Designing a minibinder against SecA

An exposed β-strand poses a double chemical problem: its backbone needs hydrogen-bond partners, while the greasy and charged side chains around it need suitable neighbors of their own. Here that strand belongs to the preprotein translocase SecA from Actinomycetes, and the binder is a 63-residue miniprotein.

Target sequence, possibly a single domain: MRDPEKNHLRWVMDHPEEKLLDALARLHAAGTSSLGEGTRLVGSFRAHGLVVPVWDLPSGMGADDVAKPAAAFAERLATALATDAPLTPEERRARGGLTNRQVTLS

Starting binder: PEVEKIKTIYFKNYKVIILRLKDPDGSPNIILVLTPTNDDEEELTDEDADELLALVLEAEKED

Folding the sequences together gives this model.
Amino acid sequence: MRDPEKNHLRWVMDHPEEKLLDALARLHAAGTSSLGEGTRLVGSFRAHGLVVPVWDLPSGMGADDVAKPAAAFAERLATALATDAPLTPEERRARGGLTNRQVTLS
Amino acid sequence: PEVEKIKTIYFKNYKVIILRLKDPDGSPNIILVLTPTNDDEEELTDEDADELLALVLEAEKED
């Protein structure tokens, strides 16, 4: 099935932009940024002074399916937000990828 | 953290289900699950995304 109707997940959270981007990059580089099988963190956008990460969800995956993975992700995110180490090269590359979606129109 | 409170709104060609993670600080921690309502493949513009976020934040206040 060629399905352009992907479900999307956007997660609005109130964290400082630079800390949030670093934390997301750490999780993505470690392979732990997923919200469950078939989901993929694809980028982020800025709105109202917040950075809002975006996931693609497979067809058929809805709100009921994301609740437990999201709760687990929130715990991983909290740990990553508390990390002060400089980003590794892999993490820095992941961070660049997270912001690419914001510039797709240019 | 416990995920609670599902509210449904409709925006453009999307059904938007709103989930909230319980946060003792009261900070915004909101998940939006967008599902297309038809085969219209029009993606949201940046302006539409800003408008949707404004609606969601307002809807949270009306809890």

All structures and outcomes here are computed, with no affinity measured. Each step mutates the current lead, the best binder so far, and its mutations are kept only if the prediction improves.

At the start, the binder's third strand pairs with the target strand, with Ile30, Leu32 and Leu34 bonding to the backbone of target Val12, Arg10 and His8. The binder's sheet also leans on a target helix, while its own helix meets target Phe45, Ala47 and His48.

Step 1 makes Leu19→Phe, Pro28→Phe and Glu43→Asp. Leu19, in the second strand, touches target Ala63; loop residue Pro28 bonds to the backbone of target Asp14; Glu43 has no steady partner. Introduced into the current lead, these produce no net change in predicted binding. The rings add contacts with target Val66 and Val12, but the extra packing brings no evident benefit.

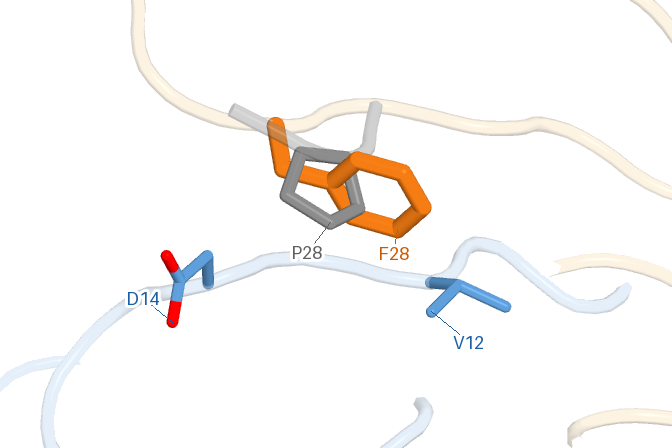
Pro28→Phe beside target Val12 and Asp14, with the old side chain gray, the new one orange and target residues blue. These views use one predicted model apiece and draw its polar contacts as dashes; some don't hold up in repeat predictions, and the text doesn't count them.

Step 2 tries Pro1→Met and Ala49→Pro. Pro1 rests on target Ala71 and Glu75, and helical Ala49 on target Phe45. Binding drops, per the model. Met1 moves to target Ala74, while Pro49 keeps the old contact. Proline lacks the amide hydrogen a helix uses, making it a plausible but unisolated culprit.

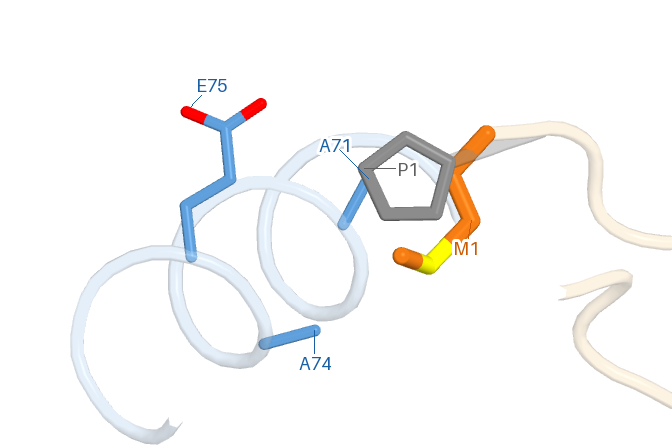
Pro1→Met with target Ala71, Ala74 and Glu75.

Step 3 combines Ile30→Gly, at the backbone bond to target Val12, with Asp39→Gln in a free loop. Under these mutations, modelled binding is essentially unaffected. The pose shifts, and binder Ile31 and Val33 take up the bonds to target Val12 and Arg10. Pairing in a new register may compensate for the disturbance.

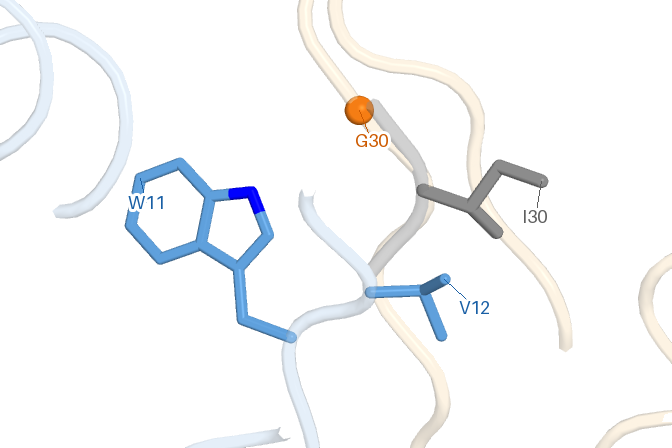
Ile30→Gly with target Trp11 and Val12.

Step 4 makes Asn29→Ser and Asp39→Pro. Of the old residues, only Asn29 engages the target, hydrogen-bonding to its Trp11. Honestly, the mutant looks like a wash in the prediction. Ser29 keeps that bond, suggesting that another small polar group can do the job.

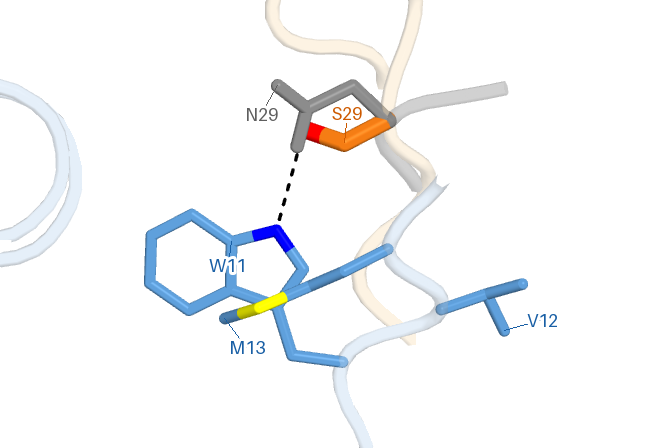
Asn29→Ser with target Trp11, Val12 and Met13.

Step 5 brings Val3→Tyr and Leu21→Glu into the sheet, where Val3 touches target Ala67 and Ala71, and Leu21 touches target Trp11. A note on this pair: predicted binding stays put. Tyr3 additionally reaches target Trp11 and Ala70, while Glu21 lets go. The ring may replace the hydrophobic cover that leucine provided.

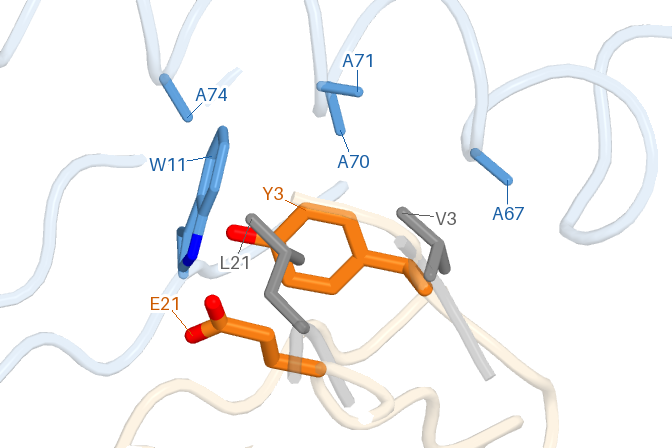
Val3→Tyr and Leu21→Glu with target Trp11, Ala67, Ala70, Ala71 and Ala74.

Step 6 pairs Tyr14→Asn with Glu43→Asp. Tyr14 only grazes target His8, and Glu43 sits unengaged in a loop. For this binder, the pair is computed to be binding-neutral. Asn14 loses the glancing contact and Asp43 picks it up, so both positions seem peripheral here.

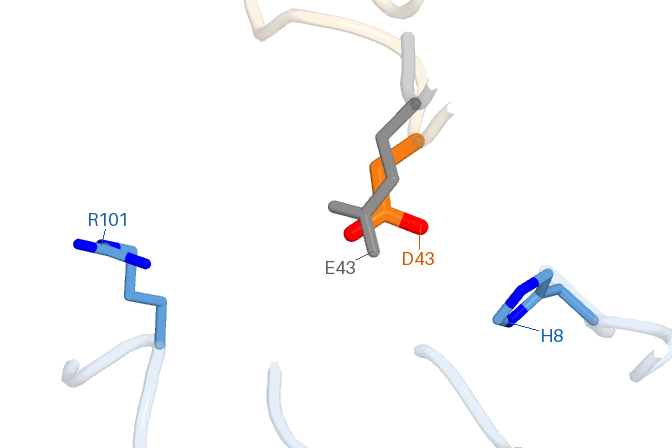
Glu43→Asp with target His8 and Arg101.

Step 7 makes Val33→Lys, again with Glu43→Asp. Val33, on the pairing strand, nestles against target Leu9, Gly62 and Ala63. Introduced into the current lead, the mutations leave predicted binding about level. Lys33 leaves target Leu9 but hydrogen-bonds to target Asn7 and the backbone of target Met61, while Asp43 forms a salt bridge with target Lys6. Lysine is probably tolerated because its stem packs while its tip finds polar partners.

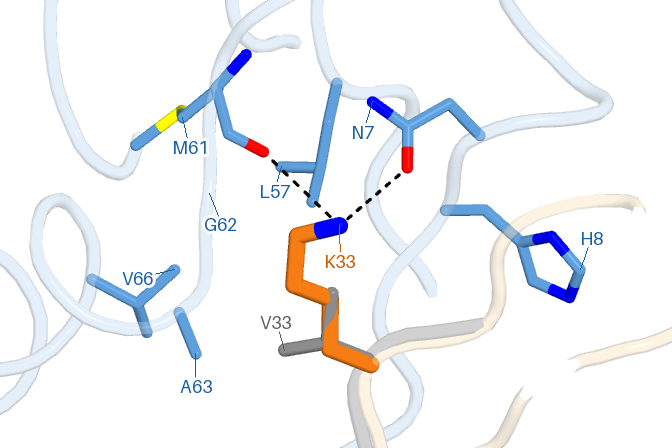
Val33→Lys with target Asn7, Leu57, Met61, Gly62 and Ala63.

Step 8 tries Pro1→Ser and Asn29→Ser, altering contacts with the target helix and target Trp11 respectively. Binding holds steady, per the model. Ser29 retains its hydrogen bond, and Ser1 nearly disengages. Binder Pro24 settles against target Ala74 and Glu75, perhaps making up the difference.

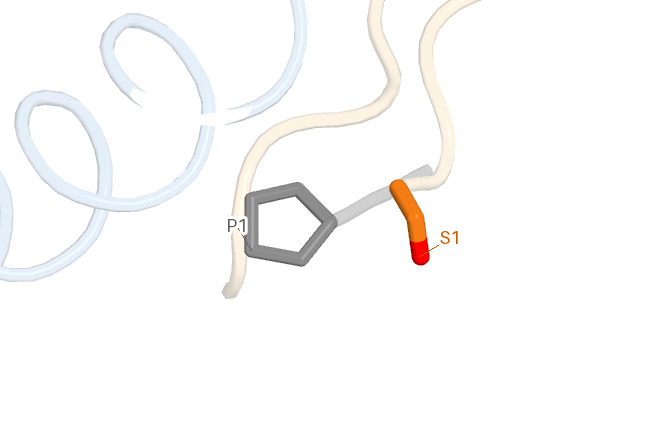
Pro1→Ser, with the old binder laid onto the new pose.

Step 9 makes Pro28→Val, Ile30→Gln and Leu53→Lys. Pro28 and Ile30 bond to the target backbone, and helical Leu53 lies against target Val12, Ala47 and His48. Under these mutations, predicted binding is worse. Gln30 keeps its backbone bond, but Val28 detaches, and Lys53 trades target Val12 and Ala47 for target Leu50. A charge probably suits this hydrophobic patch poorly, though the other mutations may contribute.

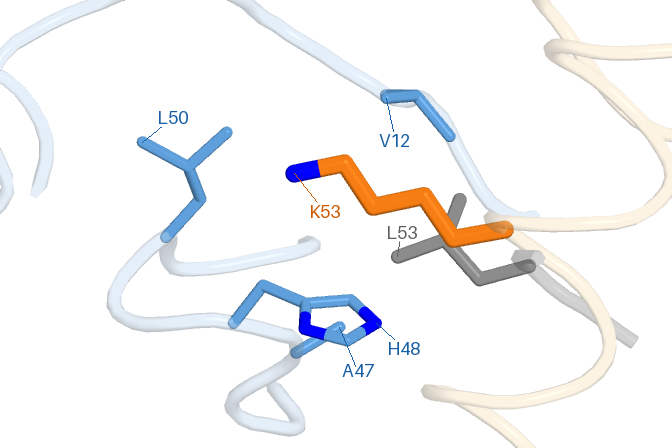
Leu53→Lys with target Val12, Ala47, His48 and Leu50.

Step 10 combines Pro1→Ala, Asn29→Glu and Leu34→Met. Pro1 touches the target helix, Asn29 bonds to target Trp11, and Leu34 pairs with target His8 while touching target Arg10. In the model, this mutant looks like a wash. Glu29 adds a hydrogen bond to target His15 and Met34 adds packing on target His8, possibly offset by binder Pro28 leaving target Asp14.

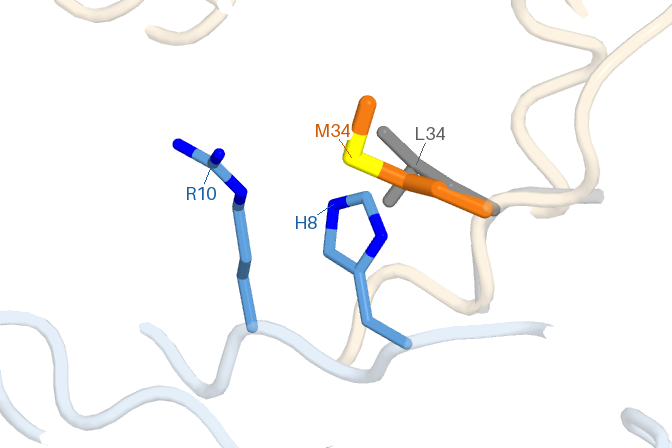
Leu34→Met with target His8 and Arg10.

Step 11 makes Asp25→Arg and Ala49→Asp. Loop residue Asp25 has no steady partner, and Ala49 touches target Phe45. A note on this pair: predicted binding goes up, and the mutant becomes the current lead. Arg25 forms a salt bridge with target Glu75. Asp49 keeps its packing and bridges to target Arg10 and Arg101. Matching the target's charges is the likely explanation, although neither mutation can be credited alone.

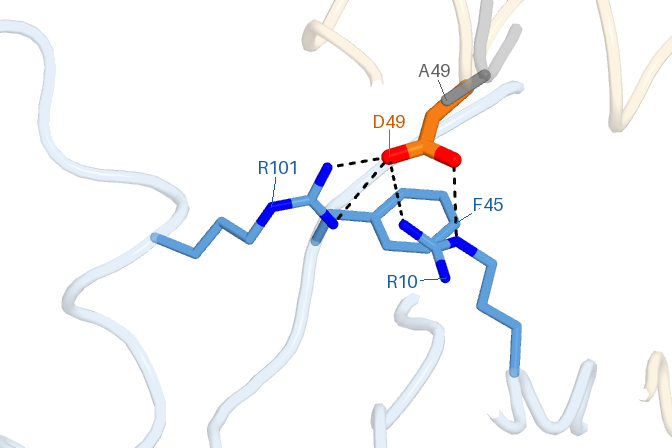
Ala49→Asp with target Arg10, Phe45 and Arg101.

Step 12 brings Tyr14→Asn, Asn29→Phe and Leu44→Gln. In this lead, Tyr14 and Asn29 rest on target His8 and Trp11 respectively, and the backbone of Leu44 bonds to target Arg101. For this binder, the set is predicted to hinder binding. Phe29 spans target Trp11 and His15, but Asn14 disengages, Gln44 switches to target Arg10, and binder Arg25 loses its salt bridge. Those losses may outweigh the aromatic packing.

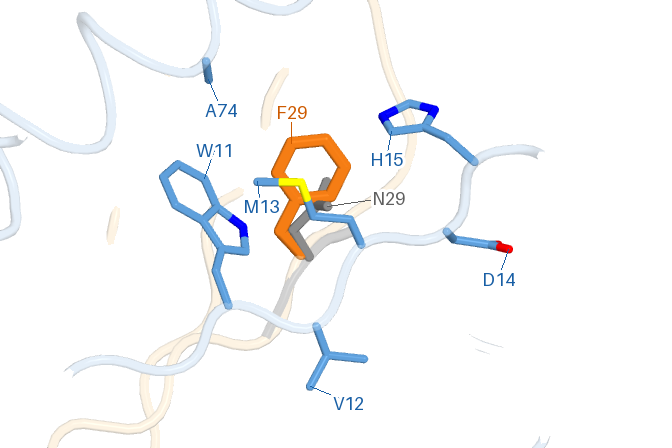
Asn29→Phe with target Trp11, His15 and their neighbors.

Step 13 makes Ser27→Arg, Ile30→Leu and Glu62→Ala. Loop residue Ser27 skims target Asp14, Ile30 bonds to and lies against target Val12, and helical Glu62 has no lasting contact. Introduced into the current lead, these produce a predicted gain in binding, and all are carried forward. Leu30 keeps the backbone bond, Arg27 still only skims its neighbor, and Ala62 stays free. Binder Pro28 and Leu32 gain packing on target Asp14 and Val12, but other packing is lost, so the contacts offer no clear explanation.

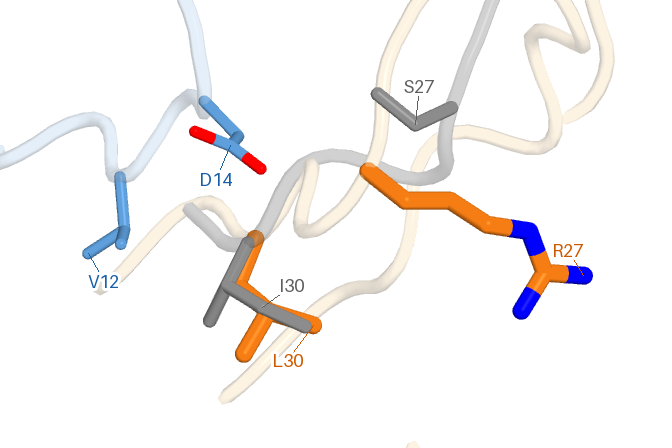
Ile30→Leu and Ser27→Arg with target Val12 and Asp14.

Step 14 tries Glu43→Pro and Asp49→Glu. Glu43 is unengaged, while Asp49 now bridges to target Arg10 and touches target Phe45. Binding holds steady, per the model. Pro43 stays free and Glu49 preserves both interactions, suggesting that the charge matters more than the side chain's exact length.

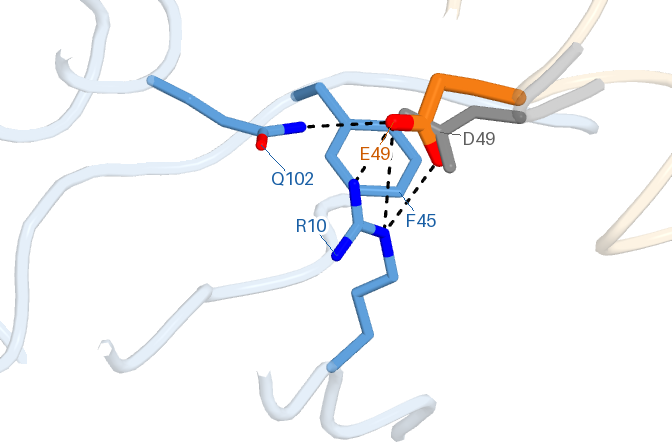
Asp49→Glu with target Arg10, Phe45 and Gln102.

Step 15 places Asp46→Phe and Leu53→Val in the helix. Asp46 hardly reaches target Thr104, while Leu53 contacts target Val12, Phe45, Ala47, His48 and Val52. Under this pair, predicted binding is better, giving a new lead. Phe46 lies against target Arg101, Val53 keeps all its partners except target Val52, and binder Ala54 meets target His48. Aromatic rings pack favorably against arginine, and the smaller valine may let the helix settle; either could account for the gain.

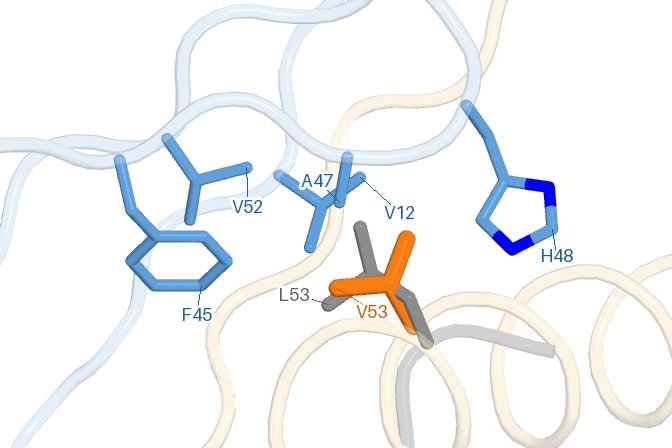
Leu53→Val with target Val12, Phe45, Ala47, His48 and Val52.

Step 16 makes Leu21→Phe and Leu57→Arg. Leu21 touches target Trp11, and helical Leu57 lightly brushes target Val12, His48 and Leu50. Honestly, the modelled mutant looks like a step backward. Phe21 adds target Ala70, Ala71 and Ala74, yet binder Pro1, Tyr14 and Pro28 each lose an interaction, and Arg57 finds no firm partner. Either the ring's bulk or the new charge could be responsible.

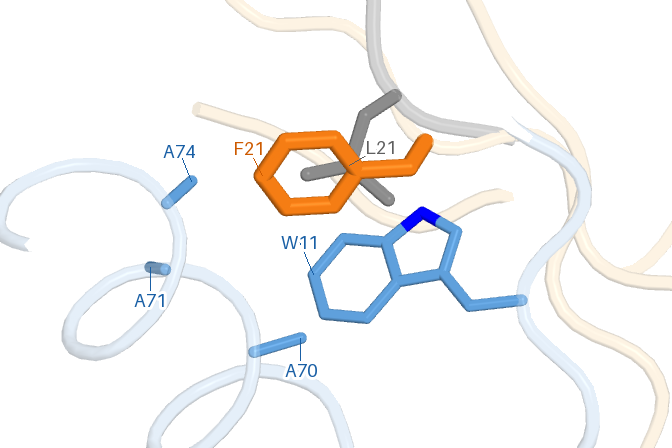
Leu21→Phe with target Trp11, Ala70, Ala71 and Ala74.

Step 17 repeats Leu57→Arg, at the fringe of that same patch, with Glu60→Ala at an unengaged helix position. A note on this pair: computed binding goes down. Arg57 again loses touch with target Val12, and binder Pro28 again loses its backbone bond, although binder Arg27 gains a salt bridge with target Asp14. The repeated loss suggests that arginine suits this largely hydrophobic edge poorly, though it is never tested alone.

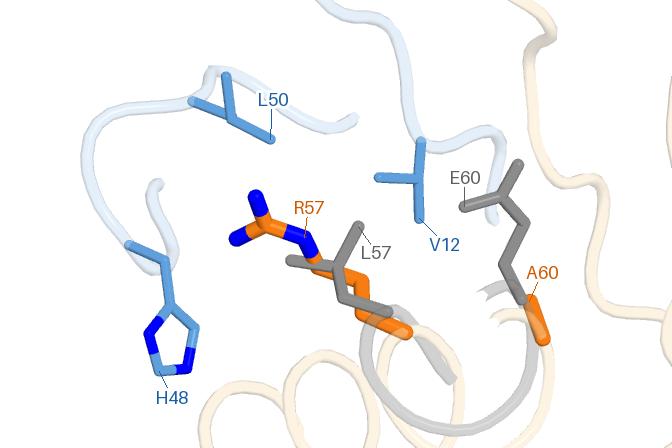
Leu57→Arg and Glu60→Ala with target Val12, His48 and Leu50.

Step 18 makes Leu30→Ile and Ile31→Leu in the pairing strand. Leu30 bonds to the backbone of target Val12, and Ile31 sits against target Leu9 and Trp11. For this binder, the swap is expected to hinder binding. Both positions keep their partners, but binder Pro28, Leu34 and Val53 lose interactions with target Asp14, His8 and Val12 respectively. Altered branching may subtly change how the strand seats.

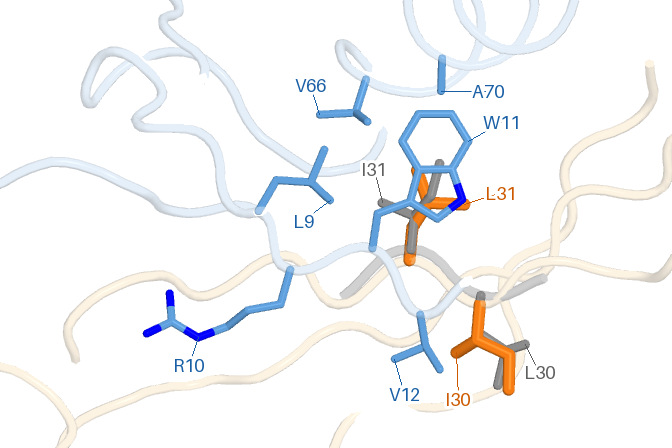
Ile31→Leu and Leu30→Ile with target Leu9, Arg10, Trp11 and Val12.

The best design overall is the lead from step 15, carrying Asp25→Arg, Ser27→Arg, Ile30→Leu, Asp46→Phe, Ala49→Asp, Leu53→Val and Glu62→Ala. It is predicted to bind far better than the start, and its interface is modelled with confidence.

Final binder: PEVEKIKTIYFKNYKVIILRLKDPRGRPNLILVLTPTNDDEEELTFEDDDELVALVLEAEKAD

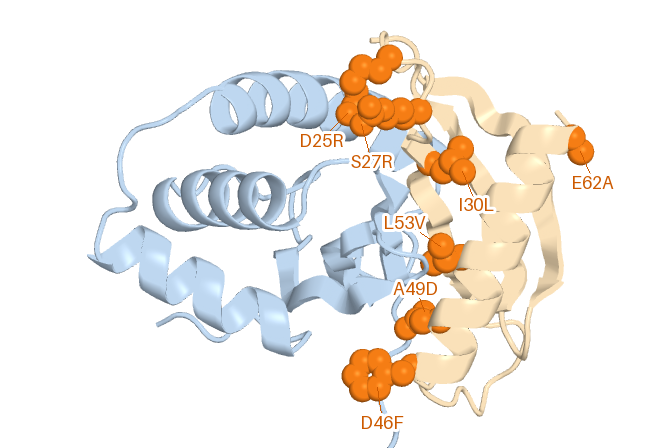
The final complex, with the target pale blue, the binder pale orange and side chains that differ from the start as orange spheres.

The predictions favor a binder whose positions 30, 32 and 34 pair with the backbone of target Val12, Arg10 and His8, with Leu30 and Ile31 preferred over the reverse arrangement. Hydrophobic side chains at binder positions 3, 17, 19, 21 and 31 cover target Trp11 and the alanine-rich target helix, where added bulk brings no clear reward. Binder position 29 accepts several hydrogen-bonding side chains, and positions 1, 33, 39 and 43 show some freedom.

On the binder helix, the predictions favor an acid at 49 facing target Arg10 and Arg101, and an aromatic ring at 46 together with a compact hydrophobic residue at 53. Arginines at binder positions 25 and 27, near target Glu75 and Asp14, accompany gains, though their salt bridges come and go. The choices to avoid are proline at 49 and positive charge at 53 or 57, bearing in mind that each of these preferences is inferred from mutations made in combination.